Q: What is the starting design, and how does it sit on its target?

A: It is an antibody Fv against endoribonuclease YbeY from a Chloroflexota bacterium.

Target: MEINIVIAPKFARRISHKELRAAATRVLAAETPDVINSLSIVIVGDRAMKNYNRRFHQVNAPTDVLSFASPLHDEYLGDVIISYDTAKENARRAGWRVRDELELLITHGILHLLGYDDATPGAREAMWRRQAEILEQVSANSWS

Starting Fv: VH: EVQLVESGGGLVKPGGSLKLSCAASGFTVEEHGISWVRQTPEKRLEWVAMITPEDGEEYYPDSVKGRFTISRDNAKNTLYLQMSSLRSEDTAMYYCARRGGKMGFKYWGQGTLVTVSS VL: DIQMTQSPASQSASLGESVTITCLASQTVNYDLAWYQQKPGKSPQLLIYAASVLMDGVPSRFSGSGSGTKFSFKISSLQAEDFVSYYCQQYWNVPVTFGGGTKLEIK

The two are predicted to dock like this:
């Protein structure tokens, strides 16, 4: 599995490629997709995120993460686009680290690429439960 | 298994100071956000401090800001709450608590009682 | 700071009945709301997070709903062990804050 990490230059010193790759790897290891060779994690600012949201969804809703599944359904899973600016505000608001928020958003974004959705309350609950399980698995394993 | 064990509670006079400890096992305190939450005699729950993983940023509500200080000793895997200028309204059971992922507080200790009385 | 107003403060009910507890937030907390159960002499236990997601091992008779500023917690088909205290808590914004609690008593 190849995980492509693209970080906008102004955030490059604040974010660890290794940590982002590890977060994505943990989700993929937990979900064990059969035929997936690569995906991309892209970190941008709010301005770029607003352009992505407008251009591809035509929705003015603010968002912290967008997922674009590959239309080819071959070896490329898709793109997870995250706004660093929104992640930082979310982390400050909630009282935890930006890297904790980024791990959450990567997990959420990859689960969307794998076919989870949050369109109905039942689907959203299932997705959030799986998300929490994956994140807790990281916490338990850090003692090993 | 994750465990949190508080100690250091007791009787103290108004204006006094007290330092609480929270010994953690089953996880590394440096790797998780950990909080102190108190429960008053009226059974109200109040969050009173948190320290972030690694960077150690501290958060406090206005009710205790400037009087309480949270800290940790990574070598002992232990969290502390230094309380000063104590008031009768600080009388409570003090719990050490840790969040699960994007959850509320999944893990709690048994608590340690602090009584502020003349 | 976000104020959490929980009601009722106490509620009497019989075995097999259903009860609903509400929490109102003074401003939006999105879905970042938890429900706790607290048995006498014990620390709180997390039952529900993200407004509606049950923790592992929590019986399906417990449910939560809501978003934004208004949240509900329901226990269907009350069992004897359910007659304890319950708290809501927002974790959207620091300082995280709790509702005032609800003591559930058997008739």
């Amino acid at each position: 599995m190849e995980i492509n990490i693209v970080i906008a230059p102004k955030f490059a010193r604040r974010i660890s490629h290794k940590e982002l790759r590890a977060a994505a790897t943990r989700v993929l290891a937990a979900e064990t997709p059969d035929v997936i060779n690569s995906l991309s994690i892209v970190i941008v600012g709010d301005r770029a995120m607003k352009n992505y949201n407008r251009r591809f969804h035509q929705v003015n809703a603010p968002t912290d993460v967008l997922s674009f599944a590959s239309p080819l359904h071959d070896e490329y899973l898709g793109d997870v686009i995250i706004s660093y600016d929104t992640a930082k505000e979310n982390a400050r608001r909630a009282g935890w680290r930006v890297r904790d928020e980024l791990e959450l958003l990567i997990t959420h974004g990859i689960l969307h690429l794998l076919g989870y959705d949050d369109a109905t309350p039942g689907a959203r609950e299932a997705m959030w439960r799986r998300q929490a399980e994956i994140l807790e698995q990281v916490s338990a394993n850090s003692w090993s | 298994e994750v465990q949190l064990v508080e100690s250091g509670g007791g009787l103290v006079k108004p204006g006094g100071s007290l330092k609480l400890s929270c010994a953690a096992s089953g996880f590394t305190v440096e790797e998780h956000g950990i909080s102190w939450v108190r429960q008053t005699p009226e059974k109200r729950l109040e969050w009173v401090a948190m320290i972030t993983p690694e960077d150690g940023e501290e958060y406090y509500p206005d009710s205790v800001k400037g009087r309480f200080t949270i800290s940790r000793d990574n070598a002992k895997n232990t969290l502390y709450l230094q309380m000063s200028s104590l008031r009768s309204e600080d009388t409570a059971m003090y719990y050490c608590a840790r969040r699960g992922g994007k959850m509320g507080f999944k893990y709690w200790g048994q608590g340690t009682l602090v009584t502020v009385s003349s | 700071d976000i104020q959490m107003t929980q009601s009722p403060a106490s509620q009497s009910a019989s075995l097999g009945e259903s009860v609903t507890i509400t929490c109102l937030a003074s401003q939006t907390v999105n879905y970042d709301l938890a429900w706790y159960q607290q048995k006498p002499g014990k620390s709180p236990q997390l039952l529900i997070y993200a407004a509606s997601v049950l923790m592992d091992g929590v019986p399906s008779r417990f449910s939560g709903s809501g978003s934004g500023t208004k949240f509900s917690f329901k226990i269907s088909s009350l069992q004897a062990e359910d007659f304890v205290s319950y708290y809501c808590q927002q974790y959207w914004n620091v300082p995280v804050t709790f509702g005032g609690g609800t003591k559930l008593e058997i008739k």

All structures and binding effects here are computed, not measured. H: and L: mark the heavy and light chains, each numbered sequentially; unprefixed residues belong to the target.

CDR-H3 reaches Trp96, Leu104 and Glu136, while H:Glu54 in CDR-H2 forms salt bridges with Arg97 and Arg99. CDR-L1 and CDR-L2 lie against the helix carrying Trp128, and CDR-L3 hydrogen-bonds to Arg93.

Q: What does H:T28E + L:Y31L do?

A: It is predicted to bind far worse, with no reliable placement. H:Thr28 has no stable contact, whereas L:Tyr31 rests on Trp128. Losing that aromatic pairing may matter, though the added charge could too.

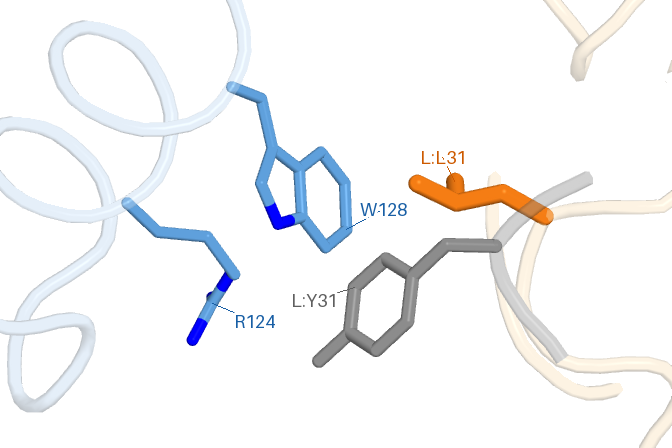
L:Y31L near target Arg124 and Trp128, with the old side chain gray, the new one orange and the target blue. Only one of the repeated predictions is pictured each time, with dashes for its possible hydrogen bonds; the text counts only contacts that most of the models share.

Q: And H:K106G + L:Y31P?

A: This mutant ranks worse and docks differently. L:Pro31 still meets Trp128, but H:Gly106 trades lysine's salt bridge with Glu136 for a backbone hydrogen bond to Asn141. Both substitutions can also reshape their loops.

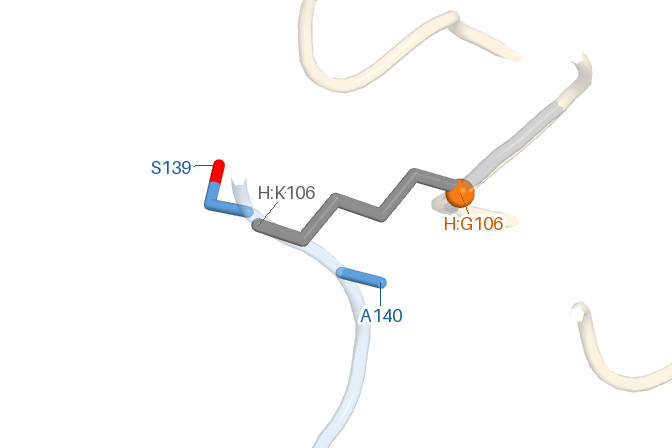
H:K106G near target Ser139 and Ala140, with the old binder laid onto the new pose.

Q: How does H:E54Q + H:Y59H fare?

A: The modelled interaction gets weaker, and the pose is uncertain. Neutral glutamine cannot replace the salt bridges to Arg97 and Arg99, a plausible cost, although histidine also replaces a tyrosine lying against Gly95.

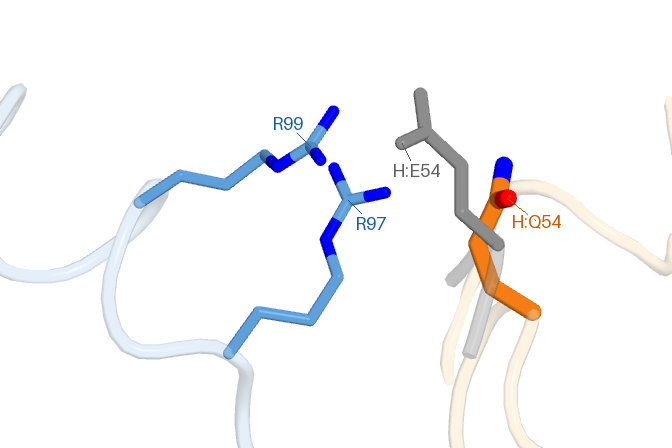
H:E54Q with target Arg97 and Arg99.

Q: What about H:G100D + L:D32Q?

A: It comes out far behind in the prediction, without a dependable pose. H:Gly100 only grazes Glu136, as L:Asp32 does Arg93. The mutations may put an acid beside an acid while removing one near an arginine.

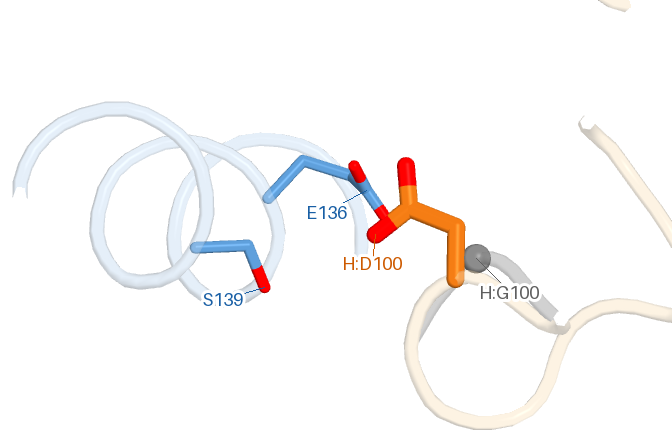
H:G100D laid onto the earlier design's pose, near target Glu136 and Ser139.

Q: What happens with H:R99N + H:K102R?

A: It ranks about level, so the working design stays. H:Arg102 keeps lysine's packing on Trp96 and Leu104 and adds a salt bridge to Glu101; H:Asn99, like the arginine before it, makes only glancing contact. The pose shifts, gaining heavy-chain contacts at Gly95 and Trp96 but losing CDR-L2's hold on Glu125, which may cancel out.

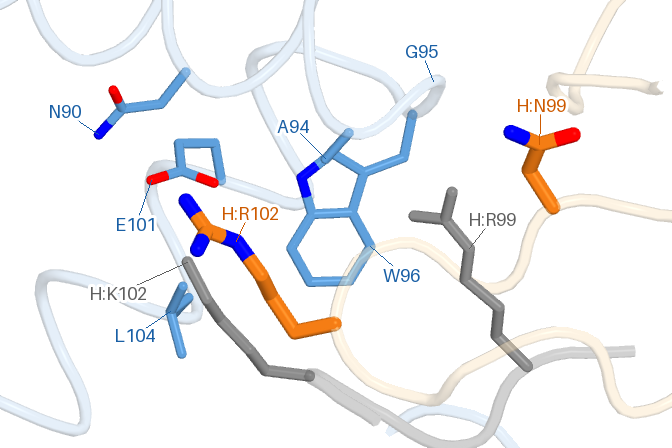
H:K102R and H:R99N near target Ala94, Gly95, Trp96, Glu101 and Leu104.

Q: And H:G100D + L:S52D?

A: This is expected to reduce affinity sharply, and no convincing pose emerges. L:Ser52 hydrogen-bonds to Glu125 and H:Gly100 lies near Glu136, so both new aspartates could face repulsion.

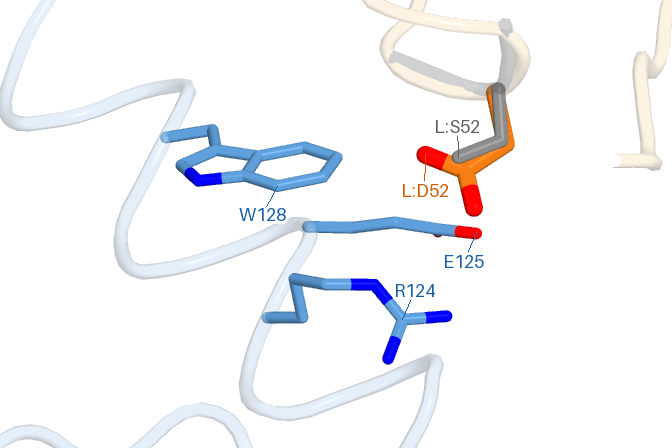
L:S52D laid onto the earlier design's pose, near target Arg124, Glu125 and Trp128.

Q: What about L:S52D + L:N93S?

A: It ranks far worse and cannot be placed reliably. Serine shortens a side chain resting on Arg93. Aspartate facing Glu125 is again a suspect, though it never appears alone.

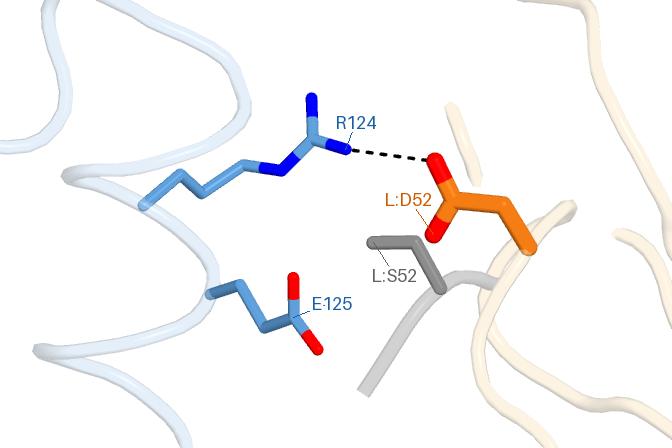
L:S52D with target Arg124 and Glu125.

Q: How does H:E31W + L:N93E do?

A: It is predicted to bind better and becomes the working design. In CDR-H1, H:Trp31 brushes Ser142, where glutamate had no lasting contact. L:Glu93 lies against Arg93 as asparagine did. Opposite charges may help there, but no salt bridge appears, and the contacts explain little.

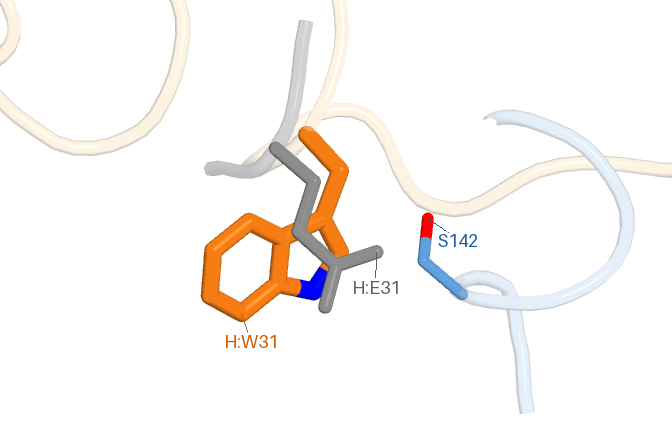
H:E31W with target Ser142.

Q: What does L:Y31L + L:L54I do?

A: The modelled interaction gets much weaker, leaving the pose unresolved. L:Tyr31 now packs against both Arg124 and Trp128, while L:Leu54 hardly reaches Arg129. A second large drop involving leucine suggests that the flat ring matters.

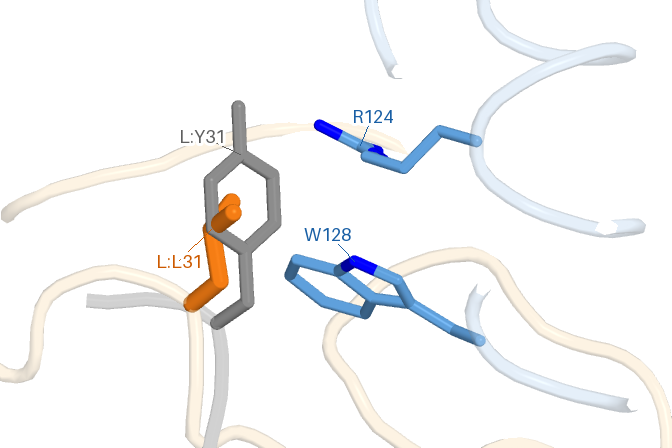
L:Y31L with target Arg124 and Trp128.

Q: And H:W31D + L:E93N?

A: It comes out behind in the prediction. H:Asp31 grazes Arg97 instead of Ser142, and L:Asn93 still rests on Arg93. This nearly undoes the earlier pair of mutations, without revealing which matters.

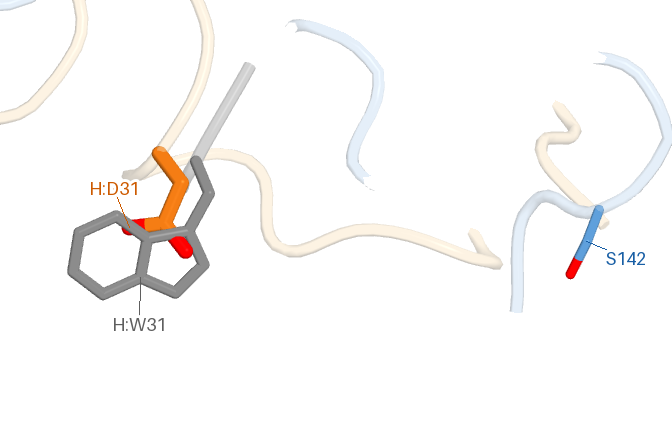
H:W31D with target Ser142.

Q: What about H:G26L + L:Y31F?

A: Predicted binding is essentially unchanged, and neither mutation is kept. L:Phe31 preserves the packing on Arg124 and Trp128, suggesting that tyrosine's hydroxyl is dispensable. H:Leu26 loses glycine's faint contact with Trp143.

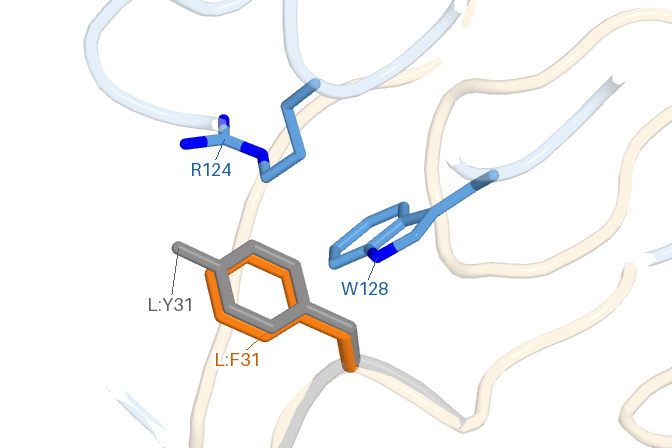
L:Y31F with target Arg124 and Trp128.

Q: How does H:G26I + H:M50T compare?

A: It ranks about the same and is not carried forward. H:Ile26 settles against Trp143, which glycine only skims, and H:Asp55 gains a salt bridge to Arg99. The shorter H:Thr50 loses methionine's contact with Gly95, perhaps offsetting those gains.

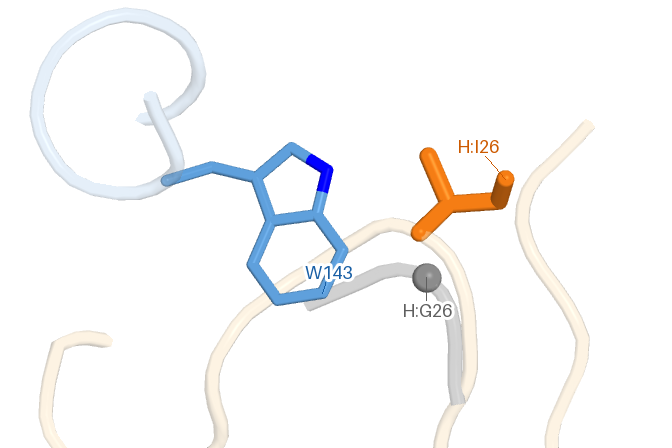
H:G26I with target Trp143.

Q: And L:Y31W + L:E93W?

A: This is expected to reduce affinity greatly, with no trustworthy pose. One tryptophan replaces the ring against Arg124 and Trp128, the other the acid against Arg93. Either may be too bulky.

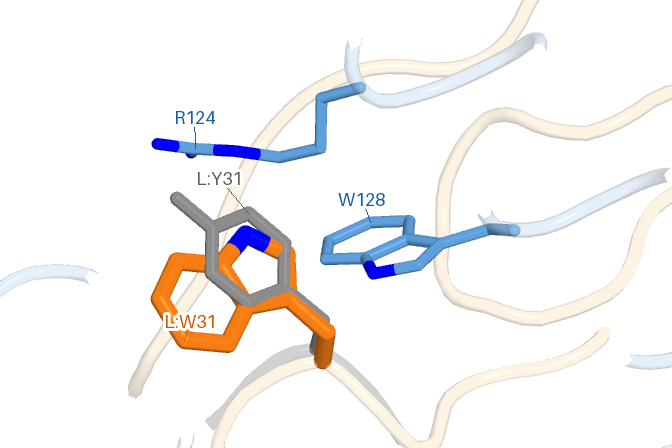
L:Y31W with target Arg124 and Trp128.

Q: What happens with L:W92Y + L:E93D?

A: It is predicted to bind far worse. Both smaller residues still lie against Arg93, but the backbone hydrogen bond made by L:Trp92 disappears. Keeping a ring and a negative charge seems insufficient, so the precise fit of CDR-L3 probably matters.

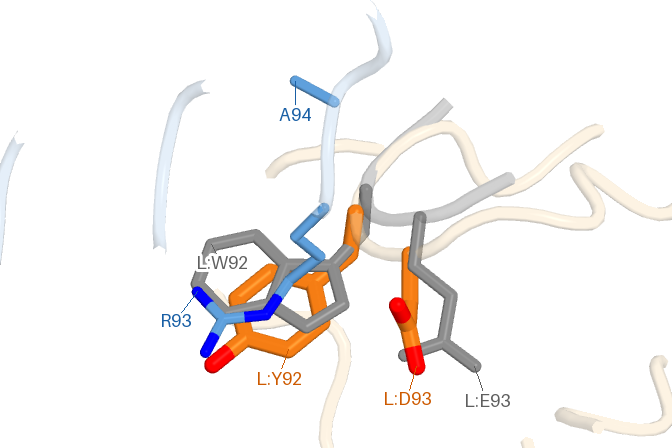
L:W92Y and L:E93D with target Arg93 and Ala94.

Q: What about H:P53S + H:G101F?

A: The modelled interaction gets stronger, and this becomes the working design. H:Gly101 only skims Trp96 and Glu136 at this stage. H:Phe101 packs against Trp96, Asp100, Leu104 and Leu135 and makes a backbone hydrogen bond to Glu136, apparently filling a largely hydrophobic hollow. H:Ser53 turns proline's packing on Arg97 into a hydrogen bond, and H:Arg99 settles onto Trp96. Either mutation could contribute.

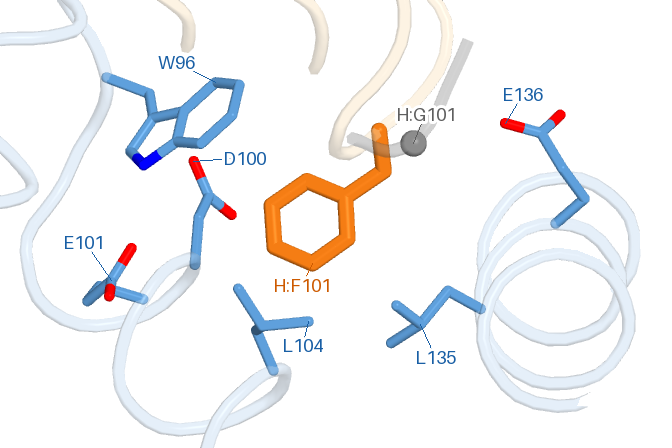
H:G101F among target Trp96, Asp100, Glu101, Leu104, Leu135 and Glu136.

Q: And H:W31S + L:P95L?

A: It ranks better, and both mutations are kept. H:Trp31 had come to rest on Trp143; serine only brushes that residue and Asn141. H:Phe101 now reaches Trp143, perhaps because there is more room, and H:Arg99 hydrogen-bonds to the backbones of Gly95 and Ser144.

Three contacts go: H:Met50 with Gly95, the H:Ser53 hydrogen bond to Arg97, and the H:Arg98 salt bridge to Glu136. Neither proline nor leucine at L:95 has a steady target contact, so any effect there is probably indirect.

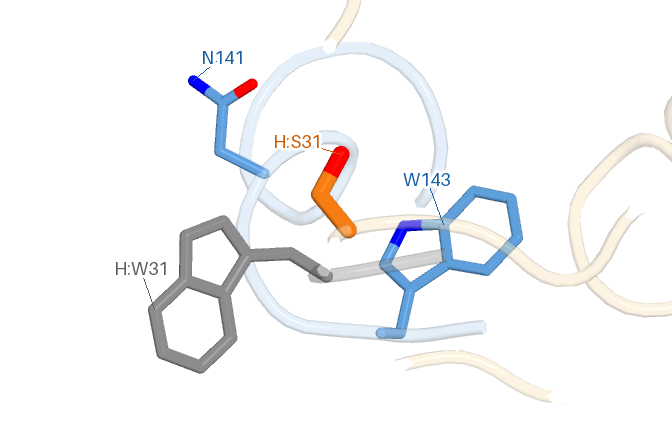
H:W31S with target Asn141 and Trp143.

Q: Which design is best overall?

A: That last mutant, which carries H:E31S + H:P53S + H:G101F + L:N93E + L:P95L relative to the start. It is predicted to bind far better than the starting Fv, with a confidently modelled interface.

Final Fv: VH: EVQLVESGGGLVKPGGSLKLSCAASGFTVESHGISWVRQTPEKRLEWVAMITSEDGEEYYPDSVKGRFTISRDNAKNTLYLQMSSLRSEDTAMYYCARRGFKMGFKYWGQGTLVTVSS VL: DIQMTQSPASQSASLGESVTITCLASQTVNYDLAWYQQKPGKSPQLLIYAASVLMDGVPSRFSGSGSGTKFSFKISSLQAEDFVSYYCQQYWEVLVTFGGGTKLEIK

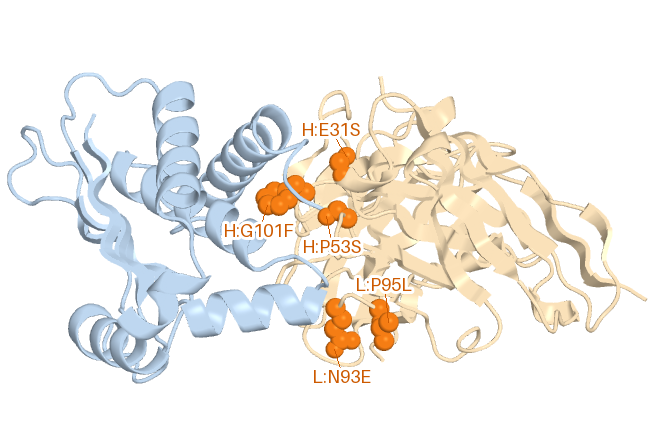
The final complex, with the target pale blue, the binder pale orange and side chains that differ from the start as orange spheres.

Q: What does this target want from a binder?

A: With mutations always paired, preferences at single positions remain inferences. The predictions favor an aromatic side chain at H:101 against Trp96, Leu104, Leu135 and Trp143. Around it, they favor H:Arg99 reaching the target's backbone, long basic residues at H:102 and H:106 for Glu101 and Glu136, and an acid at H:54 for Arg97 and Arg99. Small serines suit H:31 and H:53 in the final setting.

On the light chain, they favor tyrosine or phenylalanine at L:31 against Arg124 and Trp128, and serine at L:52 for Glu125. L:Trp92, L:Glu93 and L:Val94 hold Arg93 through packing and backbone hydrogen bonds.

They disfavor aspartate at H:100 or L:52, beside the target's glutamates, as well as leucine, proline or tryptophan at L:31 and shrinking L:92 and L:93 together.